Biochemist: A tyrosine sits among the hydrophobic strand residues of this site, on a DUF1934 domain-containing protein from Sulfoacidibacillus thermotolerans. The binder is a nanobody, numbered sequentially rather than by an antibody scheme.

The target is: MERTGVGGYYRAHYTEVAQGMEGSHTLIEVDLSDPHTPKMLMTRRGAVESEQSFILGTSTKGYYQVVSGNLAFDIETRRLRAKTDSRSLWIELEATFTFSQVEKIPFTAQIELTW

The starting nanobody is: QVQLVESGGGLVQAGGSLRLSCAASGNIGIIGYMGWYRQTPGSQRELVATIRIYSGRFAGNTNYVDSVKGRFTISGDNAKNTVYLQMSSLKPEDTAVYYCNLLDLRPGPGGPYDYWGQGTQVTVSS

Co-folded model of the target and the binder:
């Protein structure tokens, strides 16, 4: 895992080992430089291709591209909080994906990046 | 974790029929697609047929490659997490390894997942 940037910008990348995405390279970029507007970008390249943008209080776009198809969706981020110490960044994320304007799927996630 | 197990392949005469089955062990996801691709040596995998997953169930929306329309039918059994490909009027050009696929469009940091079976051989003799 690689931390880069100054003033609350964090970057982590790793290769996925999980079945269904094994060999994909994941990049997570977290921008906490404005405490009122935390942002996160998650991308995958390889066996699966994806981009998911999370901006607190804002509707953003996401995209999946896999051998089986392509899909775009809207992301509404309701919570994006982060805590950091010298060796880790912990992220709490709550958002809703909207597919085809009617398929709303809420989710929550806790993400820990360590270096 | 999902395992996809194909069955029903084999050798059949031109004009004949086969039914492929693909059983998914585990969660098929809330939204996505499940279906069949095929491949001959030296070529990329080609879409054959898919069925939509919506609200955790097979939704009935289907898609076919033009070369199989009217001859192949995909269907789903929600109780068994299984899709079927009924193949009729088989031609020698349908000869391939048929792979089951599950595309789980899982939202957030944990998705998407693109799962594949190990394949089942279909051989259509002239």
């Amino acid at each position: 895992m690689e931390r880069t940037g100054v003033g609350g910008y964090y970057r982590a990348h790793y290769t996925e080992v999980a079945q269904g995405m094994e060999g994909s390279h994941t990049l997570i970029e977290v921008d906490l430089s404005d405490p009122h507007t935390p942002k996160m970008l998650m991308t995958r390249r390889g066996a699966v291709e994806s981009e998911q943008s999370f901006i607190l209080g804002t509707s953003t776009k996401g995209y999946y591209q896999v051998v089986s198809g392509n899909l775009a969706f809207d992301i509404e981020t309701r919570r994006l909080r982060a805590k950091t110490d010298s060796r880790s960044l912990w992220i709490e994320l709550e958002a809703t994906f909207t597919f085809s304007q009617v398929e709303k799927i809420p989710f929550t996630a806790q993400i820990e990046l360590t270096w | 974790q999902v395992q996809l197990v194909e069955s029903g392949g084999g050798l059949v005469q031109a004009g004949g029929s086969l039914r492929l089955s693909c059983a998914a062990s585990g969660n098929i996801g809330i939204i996505g697609y499940m279906g069949w691709y095929r491949q001959t040596p030296g070529s990329q995998r080609e879409l054959v047929a898919t069925i939509r997953i919506y609200s955790g169930r097979f939704a009935g929306n289907t898609n076919y490659v033009d070369s199989v329309k009217g001859r192949f039918t995909i269907s789903g059994d929600n109780a068994k997490n299984t899709v079927y490909l009924q193949m009729s009027s088989l031609k020698p050009e349908d000869t391939a390894v048929y792979y089951c696929n599950l595309l789980d469009l899982r939202p957030g940091p944990g998705g998407p997942y693109d799962y594949w079976g190990q394949g089942t051989q279909v051989t259509v003799s002239s």

How do they meet?

Structural biologist: Every structure and binding effect here is computed, not measured. That tyrosine is the target's Tyr64, and the nanobody's CDR3 loop lies across it and the surrounding strands. CDR1 and CDR2 approach the target's Glu103, while framework residues meet its Val67 and Ser68 loop.

Biochemist: The first trial changes the binder's tyrosine 113 to valine, removing a CDR3 ring that rests on target Gln19, Gly20 and Met21. Would the variant bind better or worse?

Structural biologist: Neither; predicted binding is about the same, so the start remains the incumbent. Valine only grazes target Gln19, but the nanobody shifts, and new packing by its Tyr33 may compensate.

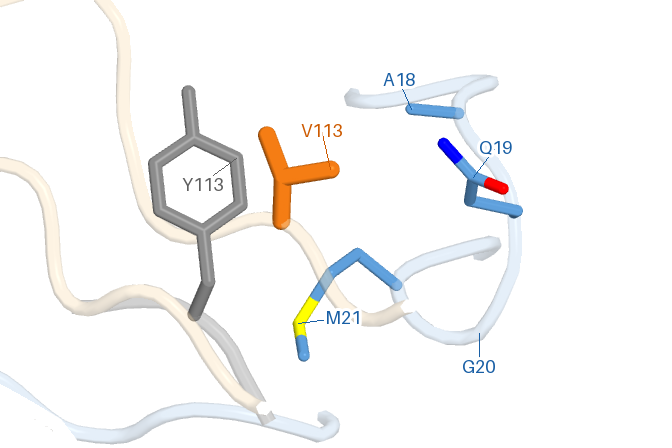
Tyrosine 113 to valine, with the old side chain gray, the new one orange, and target Gln19, Gly20 and Met21 blue. In every panel, a dashed line is a polar contact in that particular model; some don't hold up in repeat predictions, and the text doesn't count them.

Biochemist: Ile31 in CDR1 touches target Phe99, Glu103 and Ile105; Leu105 in CDR3 touches target Tyr64 and Leu71. Does isoleucine 31 to valine with leucine 105 to aspartate improve binding?

Structural biologist: No, predicted binding is far worse, and the nanobody cannot be placed reliably. Burying a charge among hydrophobic residues is a plausible cause, though either mutation could contribute.

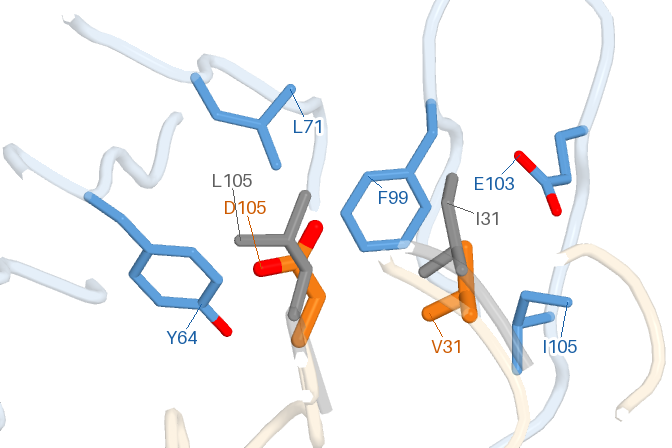
Leucine 105 to aspartate and isoleucine 31 to valine, near target Tyr64, Leu71 and Phe99.

Biochemist: Tyr54 in CDR2 touches target Glu103. In CDR3, Asp114 meets target Gly20, Val66 and Ser68, and Tyr115 meets target Gln19 and Gly20. Would tyrosine 54 to arginine, aspartate 114 to serine and tyrosine 115 to isoleucine raise or lower binding?

Structural biologist: Raise it, by prediction, making this the incumbent. Arg54 forms a salt bridge with target Glu103, while Ser114 and Ile115 touch less than their predecessors. The charge pairing may help, but no mutation is isolated.

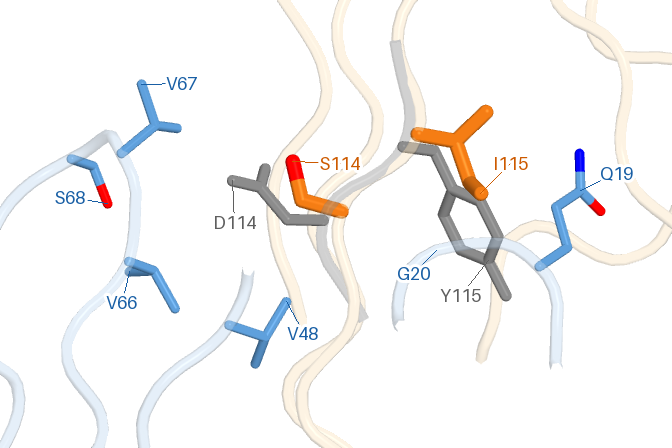
Aspartate 114 to serine and tyrosine 115 to isoleucine, near target Gln19, Gly20 and Ser68.

Biochemist: The binder's Tyr113 now rests on just Gly20 and Met21 of the target. Does tyrosine 113 to valine weaken binding here?

Structural biologist: No, it strengthens predicted binding and is carried forward. Valine keeps target Gly20, and the binder's Tyr33, Leu47 and Leu105 gain packing around target Val66 and Val67. The same mutation apparently behaves differently once its neighbours change.

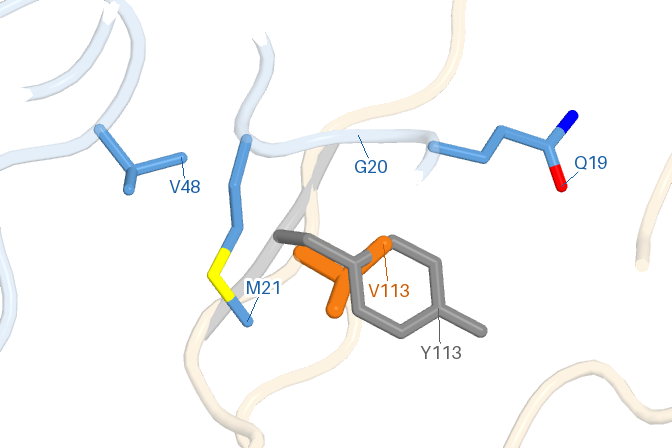
Tyrosine 113 to valine, near target Gly20, Met21 and Val48.

Biochemist: Leu103 in CDR3 leans on target Val66. Does leucine 103 to glutamate enhance affinity?

Structural biologist: No, computed affinity is comparable, and the incumbent stays. Glutamate hydrogen-bonds to the backbone of target Val67 and Ser68 and to the serine's hydroxyl. The cost of stripping water from its charge may cancel that gain.

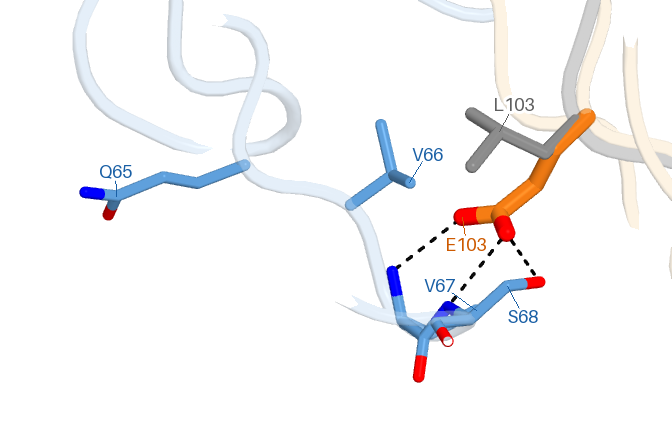
Leucine 103 to glutamate, beside target Val66, Val67 and Ser68.

Biochemist: Binder Leu103 touches target Val66, Leu105 touches target Tyr64 and Val66, and Gly108's backbone bonds to target Gln52. If I order leucine 103 to isoleucine, leucine 105 to valine and glycine 108 to tyrosine together, should I expect better or worse binding?

Structural biologist: Far worse; predicted binding drops sharply. Ile103 and Val105 still reach the target, but Tyr108 finds no stable partner and the Gln52 bond disappears. The ring may not fit this turn, although the mutations are confounded.

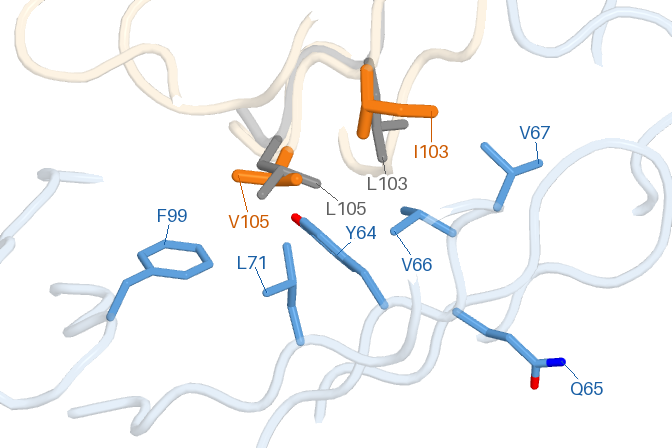
Leucine 105 to valine and leucine 103 to isoleucine, near target Tyr64, Val66 and Leu71.

Biochemist: Does glycine 108 to glutamine alone, at that backbone bond to target Gln52, improve binding?

Structural biologist: No, it makes modelled binding far worse. The bond is lost, and the binder's neighbouring Pro109 leaves target Met42 and Ile111. The loop probably needs glycine's small size or backbone freedom here.

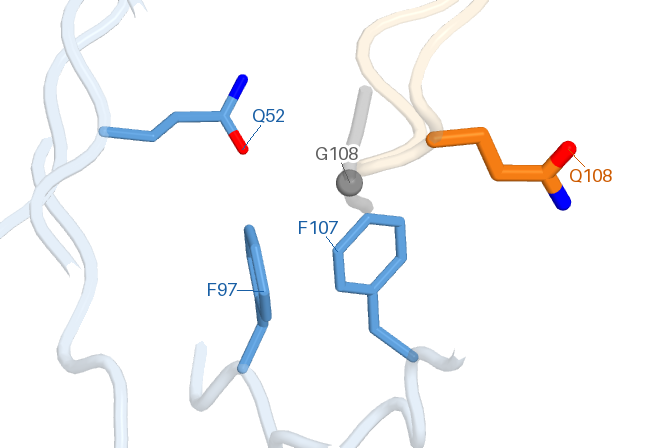
Glycine 108 to glutamine, near target Gln52, Phe97 and Phe107.

Biochemist: Arg106 in CDR3 hydrogen-bonds through its backbone to target Tyr64. Would arginine 106 to leucine raise or lower binding?

Structural biologist: Lower it, the prediction says. Leucine gains contact with target Phe97, Ile105 and Phe107, but packing around target Val66 and Val67 is lost. Gripping one patch may pull the binder off another.

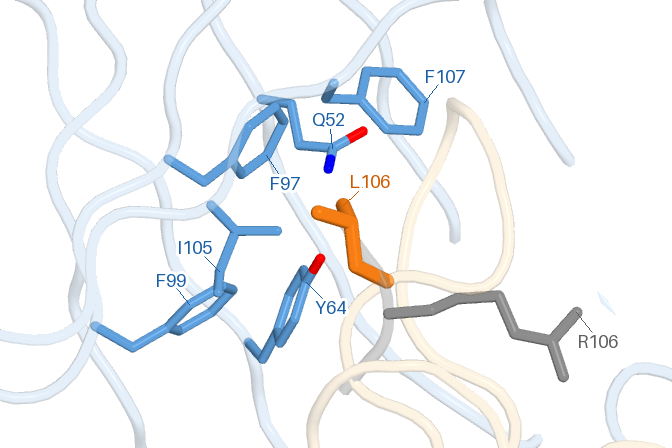
Arginine 106 to leucine, near target Tyr64, Phe97 and Phe107.

Biochemist: Binder Pro107 nestles against target Phe97, Ile105 and Phe107, and Gly111's backbone bonds to target Arg44. Does proline 107 to glycine with glycine 111 to asparagine weaken binding?

Structural biologist: Yes, the predicted loss is large. The nanobody shifts, with Asn111 bonding to target Glu16 and Arg44 but Gly107 merely brushing target Tyr64 and Phe97. Losing proline's packing and rigidity could explain it, though asparagine may share the blame.

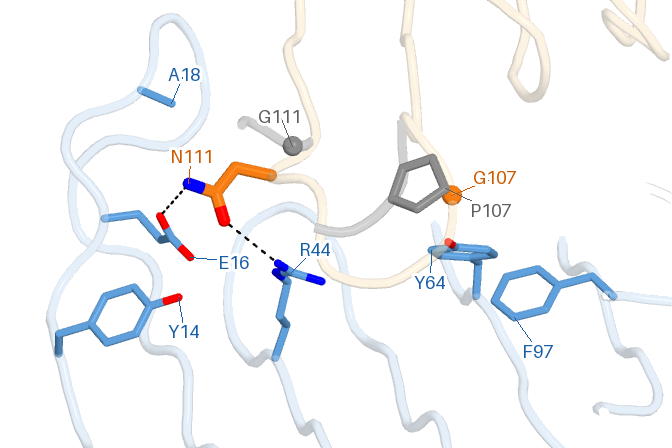
Glycine 111 to asparagine and proline 107 to glycine, near target Glu16, Arg44 and Phe97, with the old binder laid onto the new pose.

Biochemist: Binder Pro109 contacts target Met42, Arg44, Ala109 and Ile111, while Leu105 and Pro107 cover the target's aromatic residues. Do leucine 105 to tryptophan, proline 107 to alanine and proline 109 to asparagine enhance affinity?

Structural biologist: No, computed affinity is greatly diminished, and no dependable arrangement emerges. Removing both prolines while adding bulk may spoil the loop's shape.

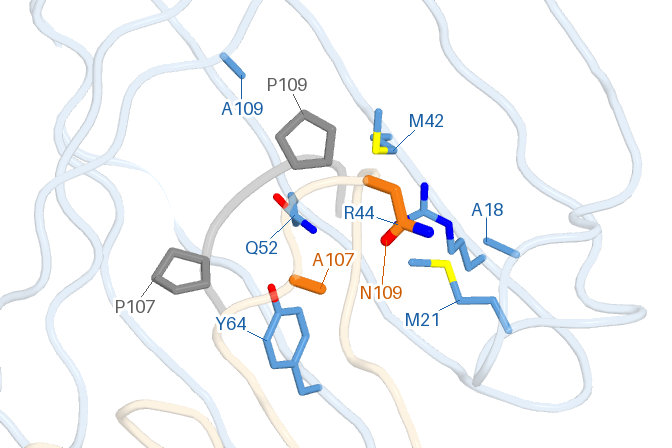
Proline 109 to asparagine and proline 107 to alanine, overlaid on the earlier pose near target Met42, Arg44 and Tyr64.

Biochemist: Binder Arg54 now only grazes target Glu103, Leu105 touches target Tyr64 and Val66, and Val113 touches target Gly20. Is binding better or worse with arginine 54 to glycine, leucine 105 to threonine and valine 113 to phenylalanine?

Structural biologist: Worse; predicted binding drops. Thr105 meets target Tyr64 and Leu71, and Phe113 adds target Met21, but packing around target Val66 and Val67 thins. That loss may be the cause, though I cannot assign it to one mutation.

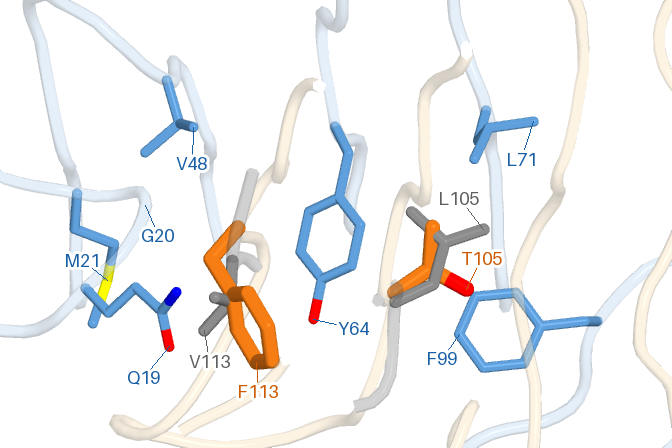
Leucine 105 to threonine and valine 113 to phenylalanine, near target Met21, Tyr64 and Leu71.

Biochemist: Take arginine 106 to methionine, proline 107 to methionine and valine 113 to asparagine, at the contacts with target Tyr64, the Phe97 patch and Gly20 respectively. Does binding improve?

Structural biologist: No, it is predicted to be far worse, with no trustworthy placement. Methionine is hydrophobic but flexible, so it may fail to replace proline's ring; the other mutations could matter too.

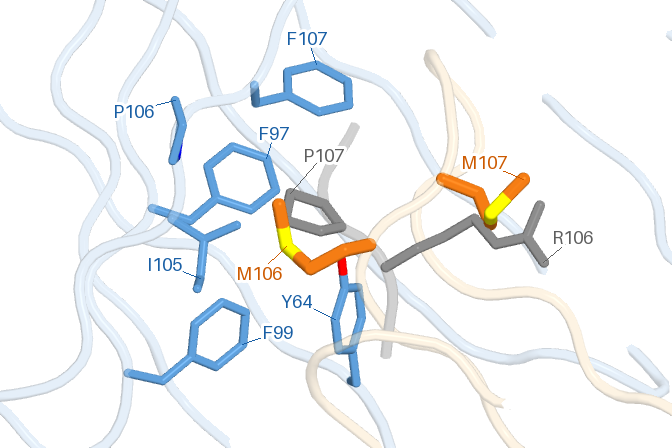
Arginine 106 to methionine and proline 107 to methionine, near target Tyr64, Phe97 and Phe107.

Biochemist: Gly110 in CDR3 just skims target Met21 and Arg44. Would glycine 110 to tryptophan raise or lower binding?

Structural biologist: Neither; expected binding is about unchanged, so glycine stays. Tryptophan lies against target Phe107 and Ala109, while binder Leu105 trades target Val66 for Phe99. There seems to be room here, with little reward for filling it.

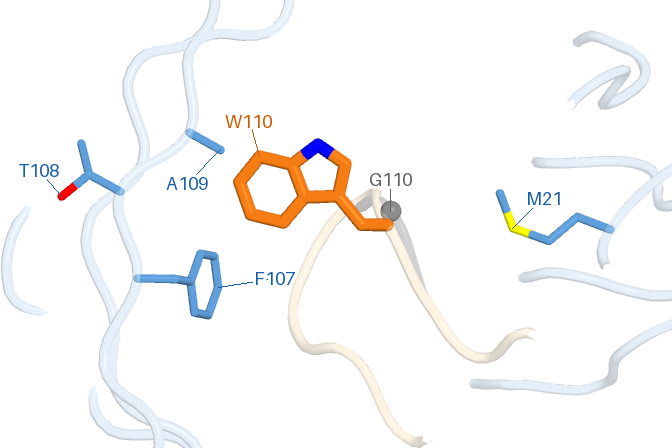
Glycine 110 to tryptophan, near target Met21, Phe107 and Ala109.

Biochemist: Arg52 in CDR2 brushes target Ser100. In CDR3, Gly108 bonds to target Gln52, and Pro112 sits on target Val48, Ser50 and Tyr64. Do arginine 52 to proline, glycine 108 to leucine and proline 112 to phenylalanine weaken binding?

Structural biologist: Yes, severely in the prediction, which leaves the complex uncertain. Losing Gly108 could suffice, judging by the glutamine variant, so this says little about the other positions.

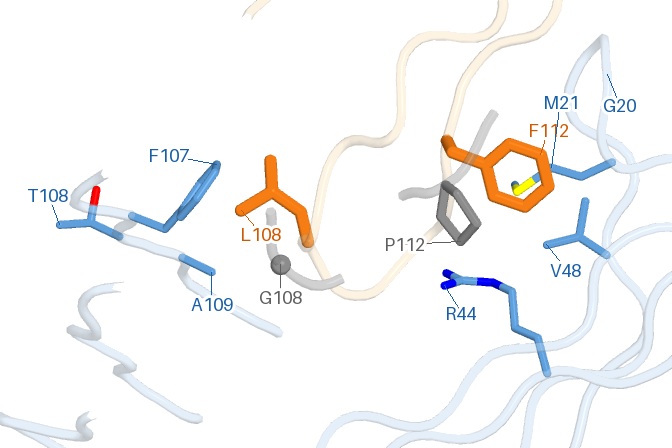
Proline 112 to phenylalanine and glycine 108 to leucine, near target Arg44, Val48 and Phe107.

Biochemist: Does proline 107 to lysine alone, against target Phe97, Ile105 and Phe107, enhance affinity?

Structural biologist: No, modelled affinity is greatly diminished, without a convincing bound position. A flexible, charged side chain probably suits neither that oily patch nor the turn that proline supports.

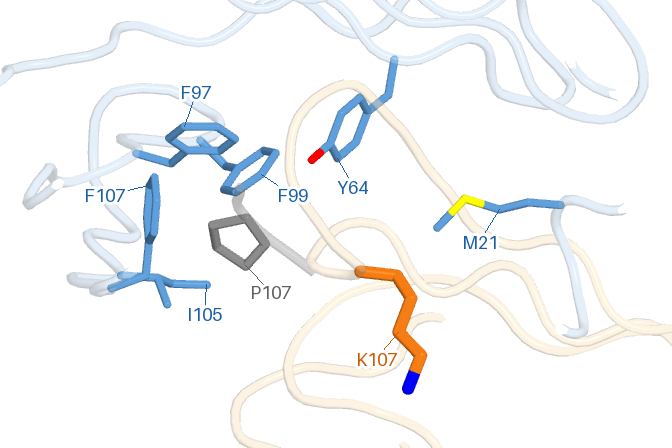
Proline 107 to lysine, overlaid on the earlier pose near target Phe97, Ile105 and Phe107.

Biochemist: Consider glycine 108 to tyrosine, proline 109 to asparagine and isoleucine 115 to valine. The old residues meet target Gln52, the Met42 patch and Gln19 respectively. Better or worse than the incumbent?

Structural biologist: Far worse in predicted binding, and the geometry is too uncertain to read contacts. Disrupting the glycine and proline pair seems a likelier cause than trimming Ile115.

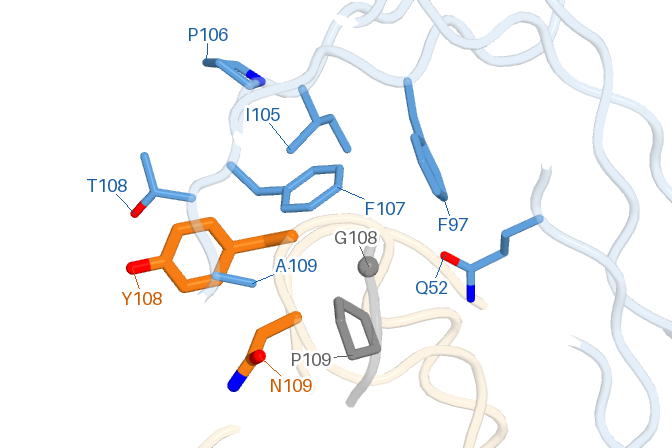
Proline 109 to asparagine and glycine 108 to tyrosine, overlaid on the earlier pose near target Gln52, Phe107 and Ala109.

Biochemist: Binder Leu103 rests on target Val66, and its neighbour Asp104 has no lasting target contact. Does leucine 103 to glutamate with aspartate 104 to proline improve binding?

Structural biologist: Yes, predicted binding improves, and this becomes the incumbent. Glutamate again bonds to target Val67 and Ser68, and binder Tyr33 and Tyr37 gain contacts there. Pro104 has no steady partner, yet glutamate alone is neutral, so the proline matters, perhaps by stiffening the loop or removing an adjacent negative charge.

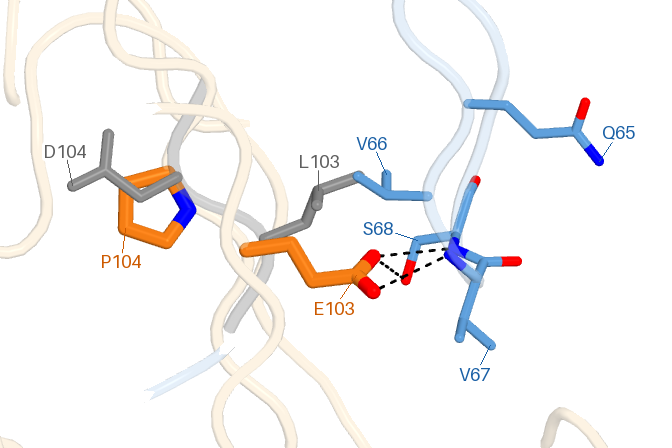
Leucine 103 to glutamate and aspartate 104 to proline, beside target Val66, Val67 and Ser68.

Biochemist: Ile30 in CDR1 touches target Ile105, and the binder's Glu103 holds target Val66, Val67 and Ser68. Would isoleucine 30 to valine with glutamate 103 to aspartate raise or lower binding?

Structural biologist: Lower it greatly, by prediction. Val30 loses its contact. Asp103 keeps the hydrogen bonds, but binder Tyr33 and Tyr37 lose contacts nearby. The shorter acid may distort the fit, though either mutation could be responsible.

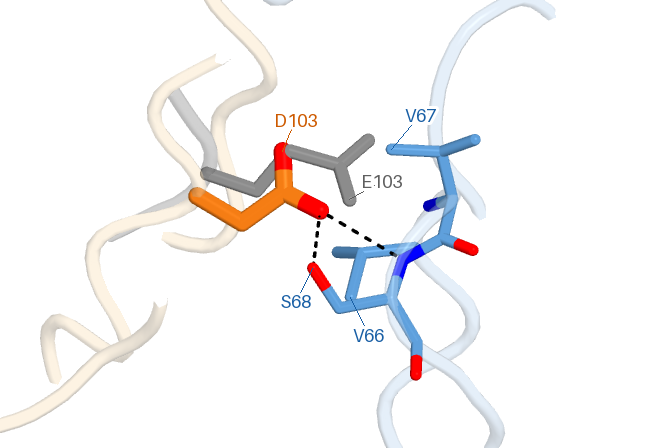
Glutamate 103 to aspartate, beside target Val66, Val67 and Ser68.

Biochemist: Which design comes out best overall?

Structural biologist: The one carrying tyrosine 54 to arginine, leucine 103 to glutamate, aspartate 104 to proline, tyrosine 113 to valine, aspartate 114 to serine and tyrosine 115 to isoleucine. Its predicted binding is far better than the start's, with a confidently modelled interface.

Its sequence is: QVQLVESGGGLVQAGGSLRLSCAASGNIGIIGYMGWYRQTPGSQRELVATIRIRSGRFAGNTNYVDSVKGRFTISGDNAKNTVYLQMSSLKPEDTAVYYCNLEPLRPGPGGPVSIWGQGTQVTVSS

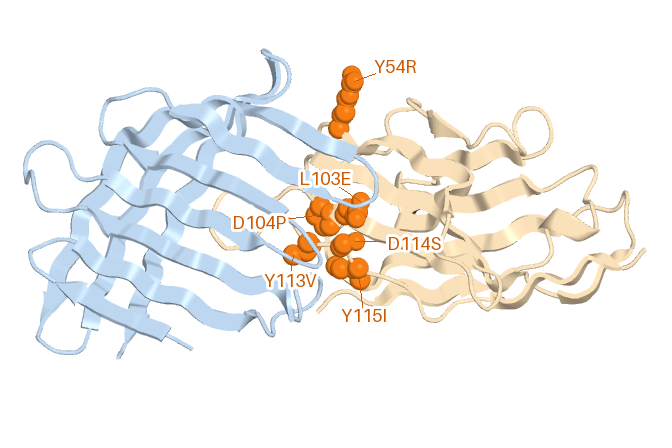
The final complex, with the target pale blue, the binder pale orange and side chains that differ from the start as orange spheres.

Biochemist: So what does this target want from a binder?

Structural biologist: The predictions favor a precisely shaped CDR3 across its hydrophobic strands. Binder Pro107 covers target Phe97, Ile105 and Phe107, and Gly108 bonds to target Gln52; single mutations support both choices. Binder Leu105 and Pro112 against target Tyr64, and Pro109 against target Met42, also look worth keeping, although they change only in combinations.

At the target's Val67 and Ser68 loop, the favored binder pairs Glu103 with Pro104, supported by Tyr33 and Tyr37. Valine suits position 113 once Arg54, Ser114 and Ile115 are present, and position 110 tolerates tryptophan without benefit. The predictions argue against a side chain at 108 or lysine at 107 and, less certainly, against a charge at 105 or shortening both Ile30 and Glu103. They also discourage new hydrophobic contacts that cost the packing around target Val66 and Val67, as leucine at 106 does.